Q: The target is a STAS domain-containing protein from an unclassified Rhodococcus.

Target sequence: MTSHTPSTDQLPISFTIDAPVTGSPTLTVHGDVDLVTAFEFETALRHRLAVSALVLDLGGVEFFSSAGVTAIENALAESPHAIDSVIAPSMRVRRTLGVLELDRLVPITVGE

Starting nanobody, numbered sequentially along its chain: EVQLVESGGGLVQAGGSLRLSCVASGIDISYRMMAWYRQPPGNERDWVATIRLKKLFYADSVKGRFTVSRDNAKNTLYLQMNSLEPEDTATYYCWDYRSRIWGQGTLVTVSS

A: Every structure and binding outcome here is computed rather than measured.

Q: Are the nanobody mutations Tyr31→Gly in CDR1 and Phe57→Val in CDR2 expected to enhance or reduce affinity?

A: Expected to reduce it greatly. In the template, the best design so far, Tyr31 rests against the target's Glu101 and Arg104, and Phe57 against its Asn74 and Ala77. Without these rings, no reliable pose emerges. Either loss could be responsible.

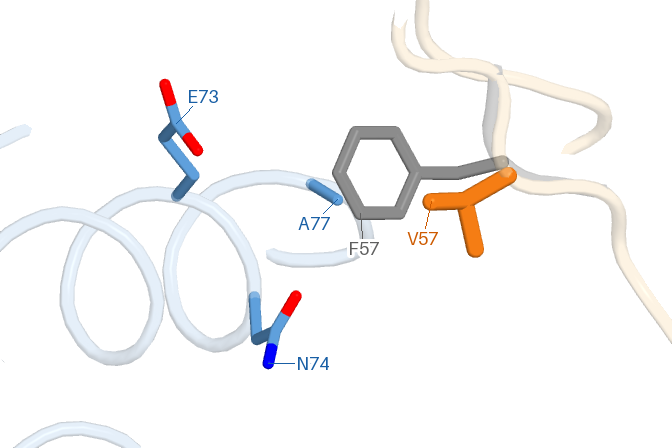
Phe57→Val overlaid on the template's pose near Glu73, Asn74 and Ala77, with the old side chain gray, the new orange and target residues blue. Dashes in these pictures mark polar contacts in a single prediction; some don't hold up in repeat predictions, and the text doesn't count them.

Q: Would you expect Leu53→Tyr, in CDR2, to destabilise the complex?

A: Yes, it is likely much destabilised. Leu53 has no consistent target contact, yet the tyrosine variant finds no convincing pose. The contacts don't explain why.

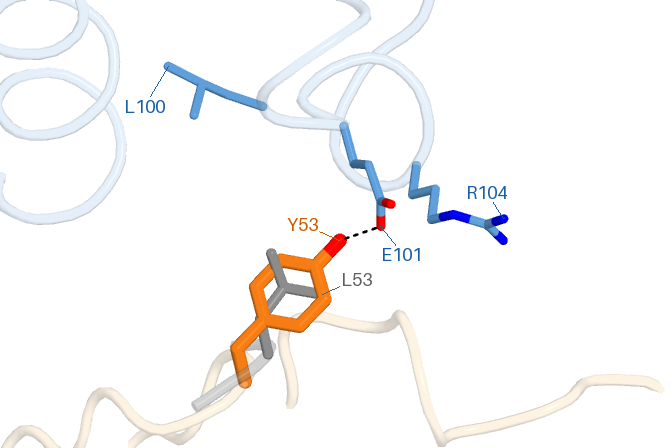
Leu53→Tyr beside the target's Leu100, Glu101 and Arg104.

Q: Is Arg100→Ser, in CDR3, better, worse or the same for binding?

A: Predicted worse. Arginine lies against the target's Ala82 and forms a salt bridge with Asp84, while serine only grazes Ala82. The nanobody's Trp95 gains packing on the target's Pro80, apparently too little to compensate.

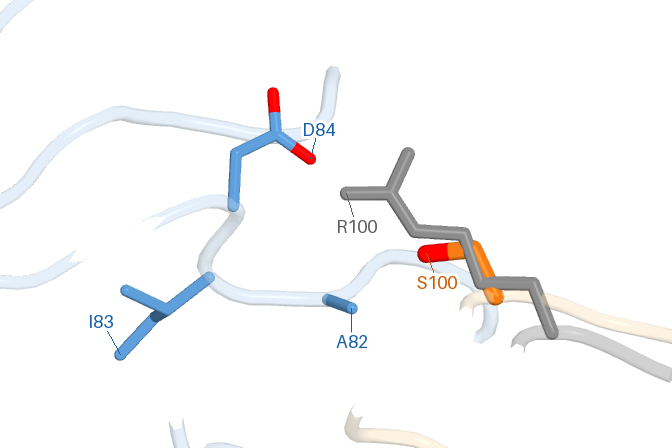
Arg100→Ser with the target's Ala82, Ile83 and Asp84.

Q: Is Lys55→Tyr, in CDR2, a favourable change?

A: No, it is predicted to be very unfavourable. Lysine hydrogen-bonds to the target's Thr70 and pairs with its acidic Glu73. Tyrosine leaves the pose uncertain, plausibly because a neutral ring cannot replace that charge.

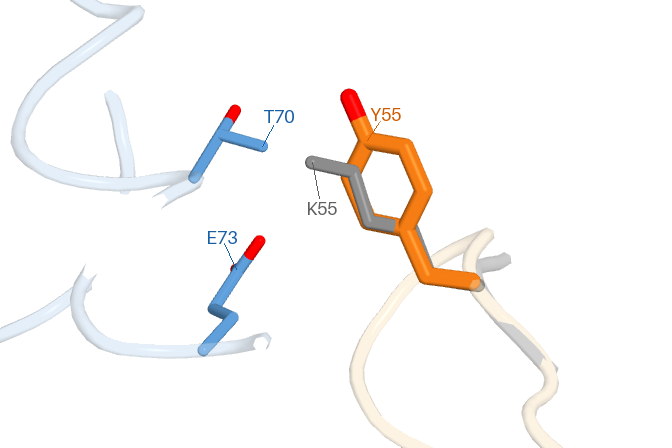
Lys55→Tyr overlaid on the template's pose near the target's Thr70 and Glu73.

Q: Is Arg32→His, in CDR1, expected to enhance or reduce affinity?

A: Expected to enhance it, so His32 joins the template. Both residues merely brush the target's Arg104, and packing slips elsewhere, between Tyr31 and the target's Glu101 and between Arg98 and its Leu105. The contacts don't explain the gain, though histidine may ease repulsion from Arg104.

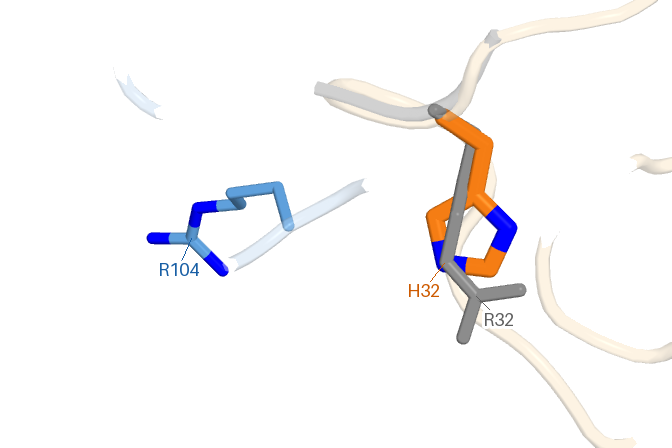
Arg32→His beside the target's Arg104.

Q: Would Trp95→Met, in CDR3, destabilise the complex?

A: Yes, likely severely. Trp95 only skims the target's Pro80 in this template, yet methionine yields no dependable pose. So light a contact hardly accounts for that; perhaps the ring supports the loop.

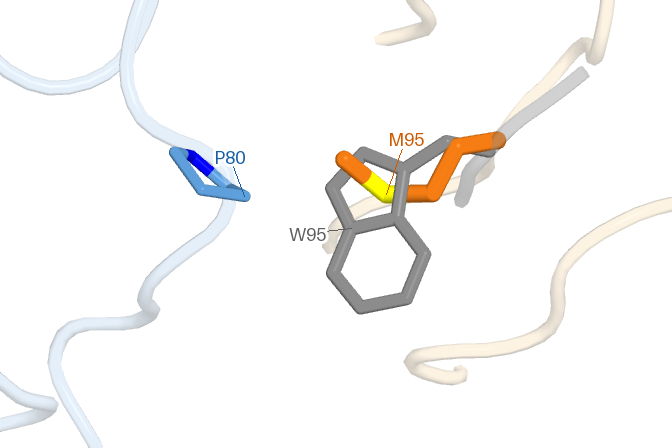
Trp95→Met beside the target's Pro80.

Q: Is Arg52→Gln with Phe57→Trp, both in CDR2, better, worse or the same?

A: Predicted far worse. Arg52 forms a salt bridge with the target's Glu73 and hydrogen-bonds to its backbone at Leu100 and Glu101, while Phe57 covers Ala77. The variant has no trustworthy pose. Glutamine lacks arginine's charge and reach, but this step cannot separate the mutations.

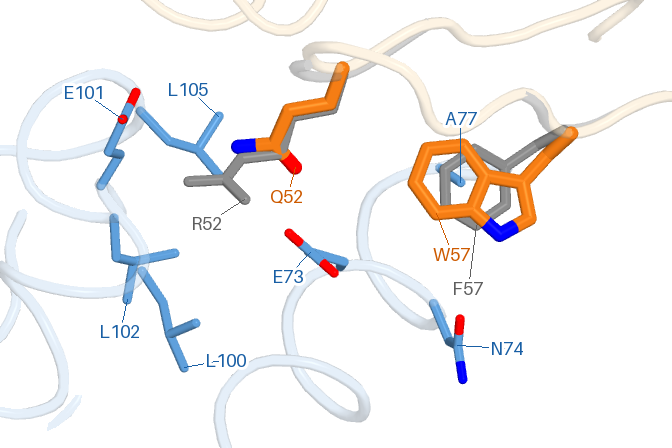
Arg52→Gln and Phe57→Trp overlaid on the template's pose near the target's Glu73, Ala77, Leu100 and Glu101.

Q: Is Leu53→Met with Arg98→Pro, in CDR3, favourable?

A: No, strongly unfavourable in the prediction. Leu53 meets the target's Glu101 here, as does methionine. Arg98 lies against the target's Pro107, whereas proline just grazes Arg104 and Leu105. Lost reach or a constrained loop may be the cause, though neither mutation is isolated.

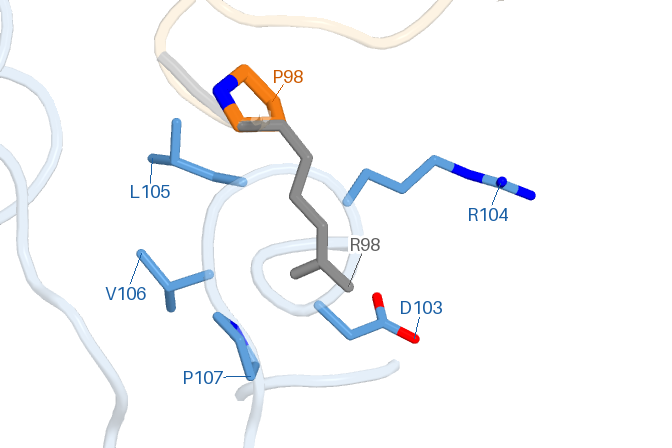
Arg98→Pro along the target's Asp103 to Pro107.

Q: Is Phe57→Trp alone expected to enhance or reduce affinity?

A: Expected to enhance it, and the template takes Trp57. Phenylalanine covers only the target's Ala77. The larger indole also reaches Glu73, and its NH can supply the new hydrogen bond to Asn74. Elsewhere, Tyr31 regains the target's Glu101, while Arg100 loses a bond to its Ile83 backbone. This points to Arg52→Gln as the problem in the earlier pair.

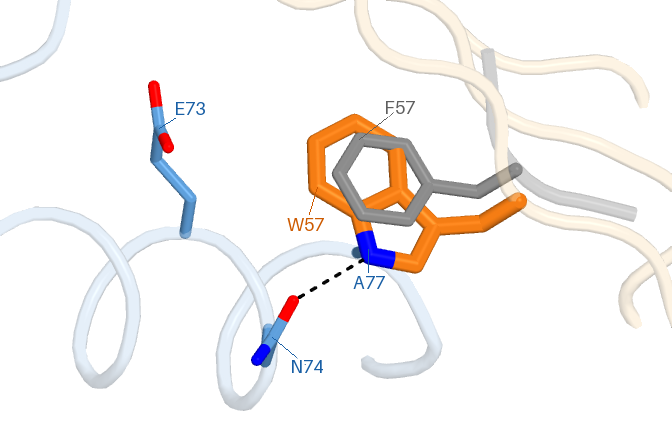
Phe57→Trp with the target's Glu73, Asn74 and Ala77.

Q: Would Leu53→Ile destabilise the complex?

A: No, stability likely stays about the same, and Leu53 remains. Neither isomer holds a lasting target contact in this comparison. Arg98 picks up the target's Val106, while Met33 loses its Ala77 contact.

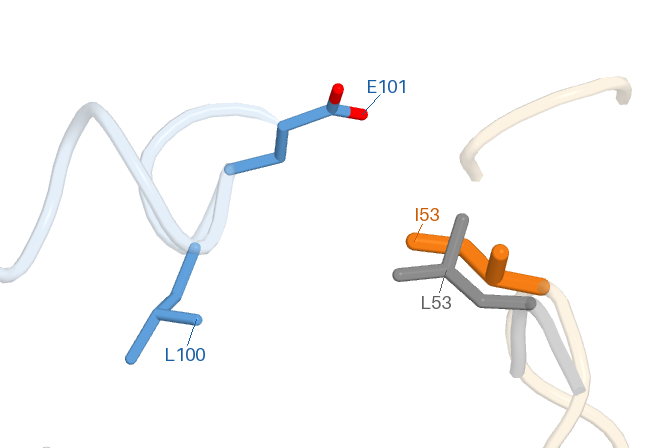
Leu53→Ile near the target's Leu100 and Glu101.

Q: Is Tyr97→Pro with Arg98→Tyr, both in CDR3, better, worse or the same?

A: Predicted better, and both enter the template. Tyr97 hydrogen-bonds to the target's backbone at Leu76, Ala77 and Ser79; proline gives that up and only brushes Ala82. Arg98 bonds to the Asp103 backbone and touches Arg104, whereas tyrosine lies along Arg104, Leu105, Val106 and Pro107, a largely nonpolar stretch suited to a ring.

The nanobody's Tyr37 and Trp95 gain bonds to the target's backbone at Glu78 and Ser79 respectively, and Arg52 reaches Leu105, though some other contacts drop away. The credit belongs to the pair.

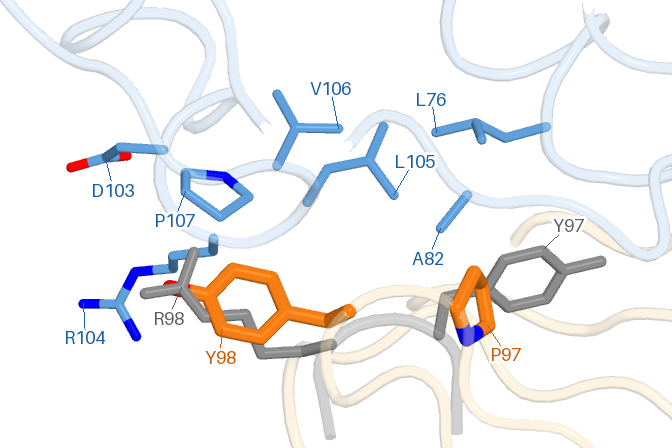
Tyr97→Pro and Arg98→Tyr with the target's Leu76, Ala82 and Asp103 to Pro107.

Q: Is Thr50→Lys, in CDR2, with Tyr98→Met favourable?

A: No, predicted highly unfavourable. Thr50 sits against the target's Ala77 and bonds to its backbone, and Tyr98 covers Arg104 to Pro107. No reliable pose survives. Lysine may crowd Ala77, or methionine may poorly replace the flat ring.

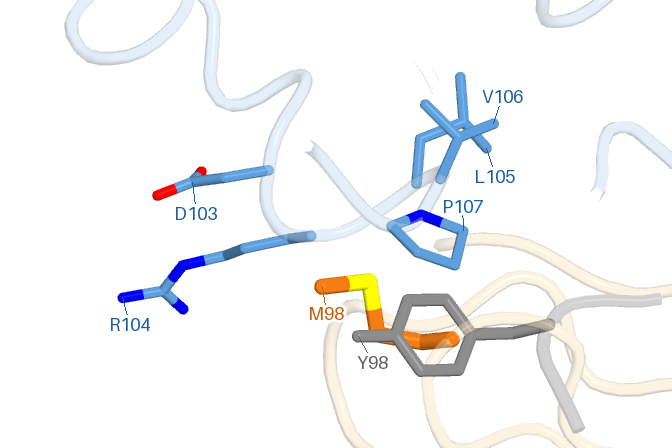
Tyr98→Met along the target's Asp103 to Pro107.

Q: Is Tyr98→Asp expected to enhance or reduce affinity?

A: Expected to reduce it sharply. Tyrosine's broad contact gives way to an uncertain pose. Despite the target's nearby Arg104, a short acid probably cannot cover Leu105, Val106 and Pro107, and is costly to bury.

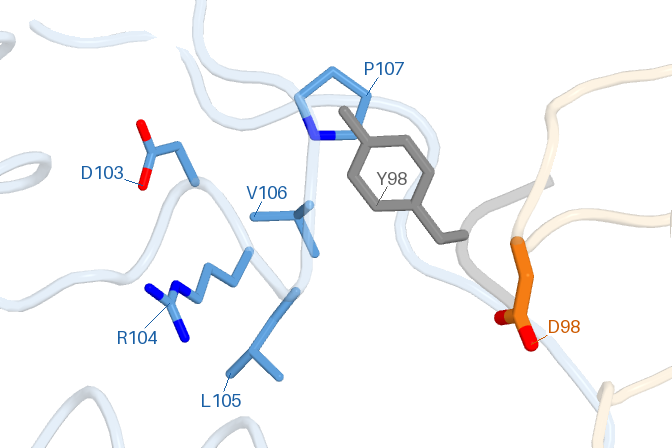
Tyr98→Asp along the target's Asp103 to Pro107.

Q: Would Tyr31→Asn with Tyr98→Phe destabilise the complex?

A: No, stability is likely about unchanged, and the template stays. Asn31 meets the target's Arg104 as tyrosine does, and Phe98 keeps the contacts from Arg104 to Pro107. This suggests that position 98 relies on its ring more than its hydroxyl, and that position 31 can do without a ring here.

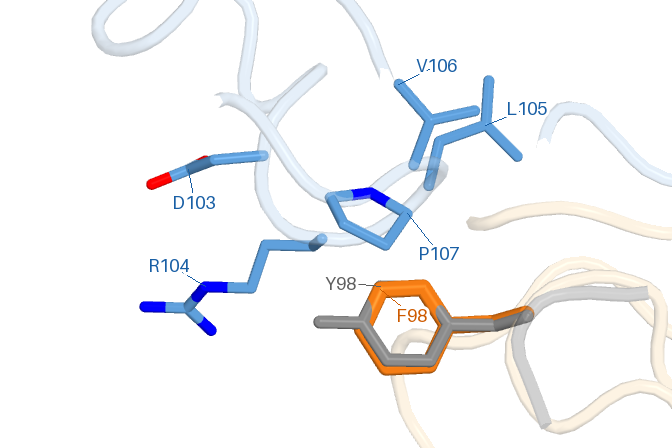
Tyr98→Phe along the target's Asp103 to Pro107.

Q: Is Pro97→Tyr with Arg100→Gln better, worse or the same?

A: Predicted worse. Replacing proline's faint touch on the target's Ala82, tyrosine restores backbone bonds to Leu76, Ala77 and Ser79, but the contacts recently gained by Tyr37, Arg52 and Trp95 vanish. Gln100 keeps Ala82 yet trades the Asp84 salt bridge for a hydrogen bond. Either mutation could contribute, though the lost charge echoes the serine result.

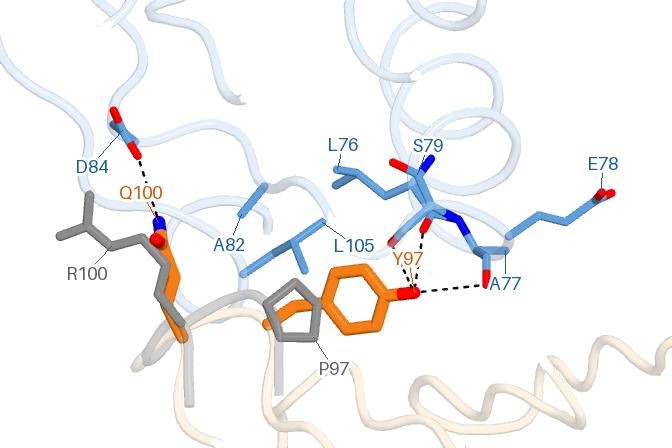
Pro97→Tyr and Arg100→Gln with the target's Leu76 to Ser79, Ala82 and Asp84.

Q: Is Trp57→Gly favourable?

A: No, predicted deeply unfavourable. Tryptophan covers the target's Glu73 and Ala77 and bonds to Asn74. Glycine has no side chain to offer and gives no credible pose, suggesting that this helix face needs broad coverage.

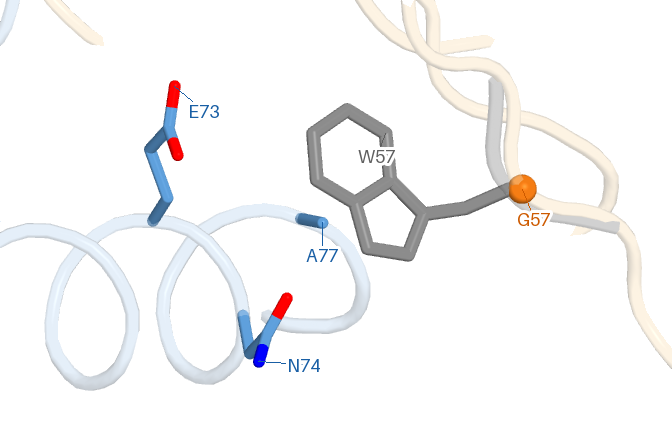
Trp57→Gly overlaid on the template's pose near the target's Glu73, Asn74 and Ala77.

Q: Which design comes out best overall?

A: The one carrying Arg32→His, Phe57→Trp, Tyr97→Pro and Arg98→Tyr. It is predicted to bind far better than the start, with a confidently modelled interface.

Final sequence: EVQLVESGGGLVQAGGSLRLSCVASGIDISYHMMAWYRQPPGNERDWVATIRLKKLWYADSVKGRFTVSRDNAKNTLYLQMNSLEPEDTATYYCWDPYSRIWGQGTLVTVSS

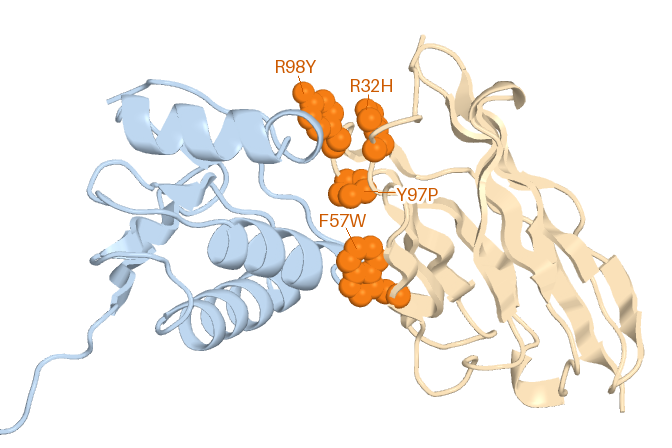
The final complex, with the target pale blue, the nanobody pale orange and side chains differing from the start as orange spheres.

Q: What does this target want from a binder?

A: The predictions favour two aromatic anchors on the nanobody: tryptophan at 57 against the target's Glu73, Asn74 and Ala77, and tyrosine or phenylalanine at 98 along its Arg104 to Pro107, alongside Pro97. They also favour positive partners for the target's acids, with Arg52 and Lys55 at Glu73, and Arg100 at Asp84.

Between these, the nanobody's Met33 offers nonpolar packing on the target's Leu76, Ala77 and Leu105, while Tyr37, Trp47, Thr50 and Trp95 hydrogen-bond to the target's backbone from Ala77 to Ser79. Of those five, only Trp95 is tested alone. At the edge, histidine is preferred to arginine at 32, and leucine or isoleucine suits 53.

The predictions argue against removing those three positive charges, shrinking position 57, placing an acid at 98, putting tyrosine at 53 or exchanging Trp95 for methionine.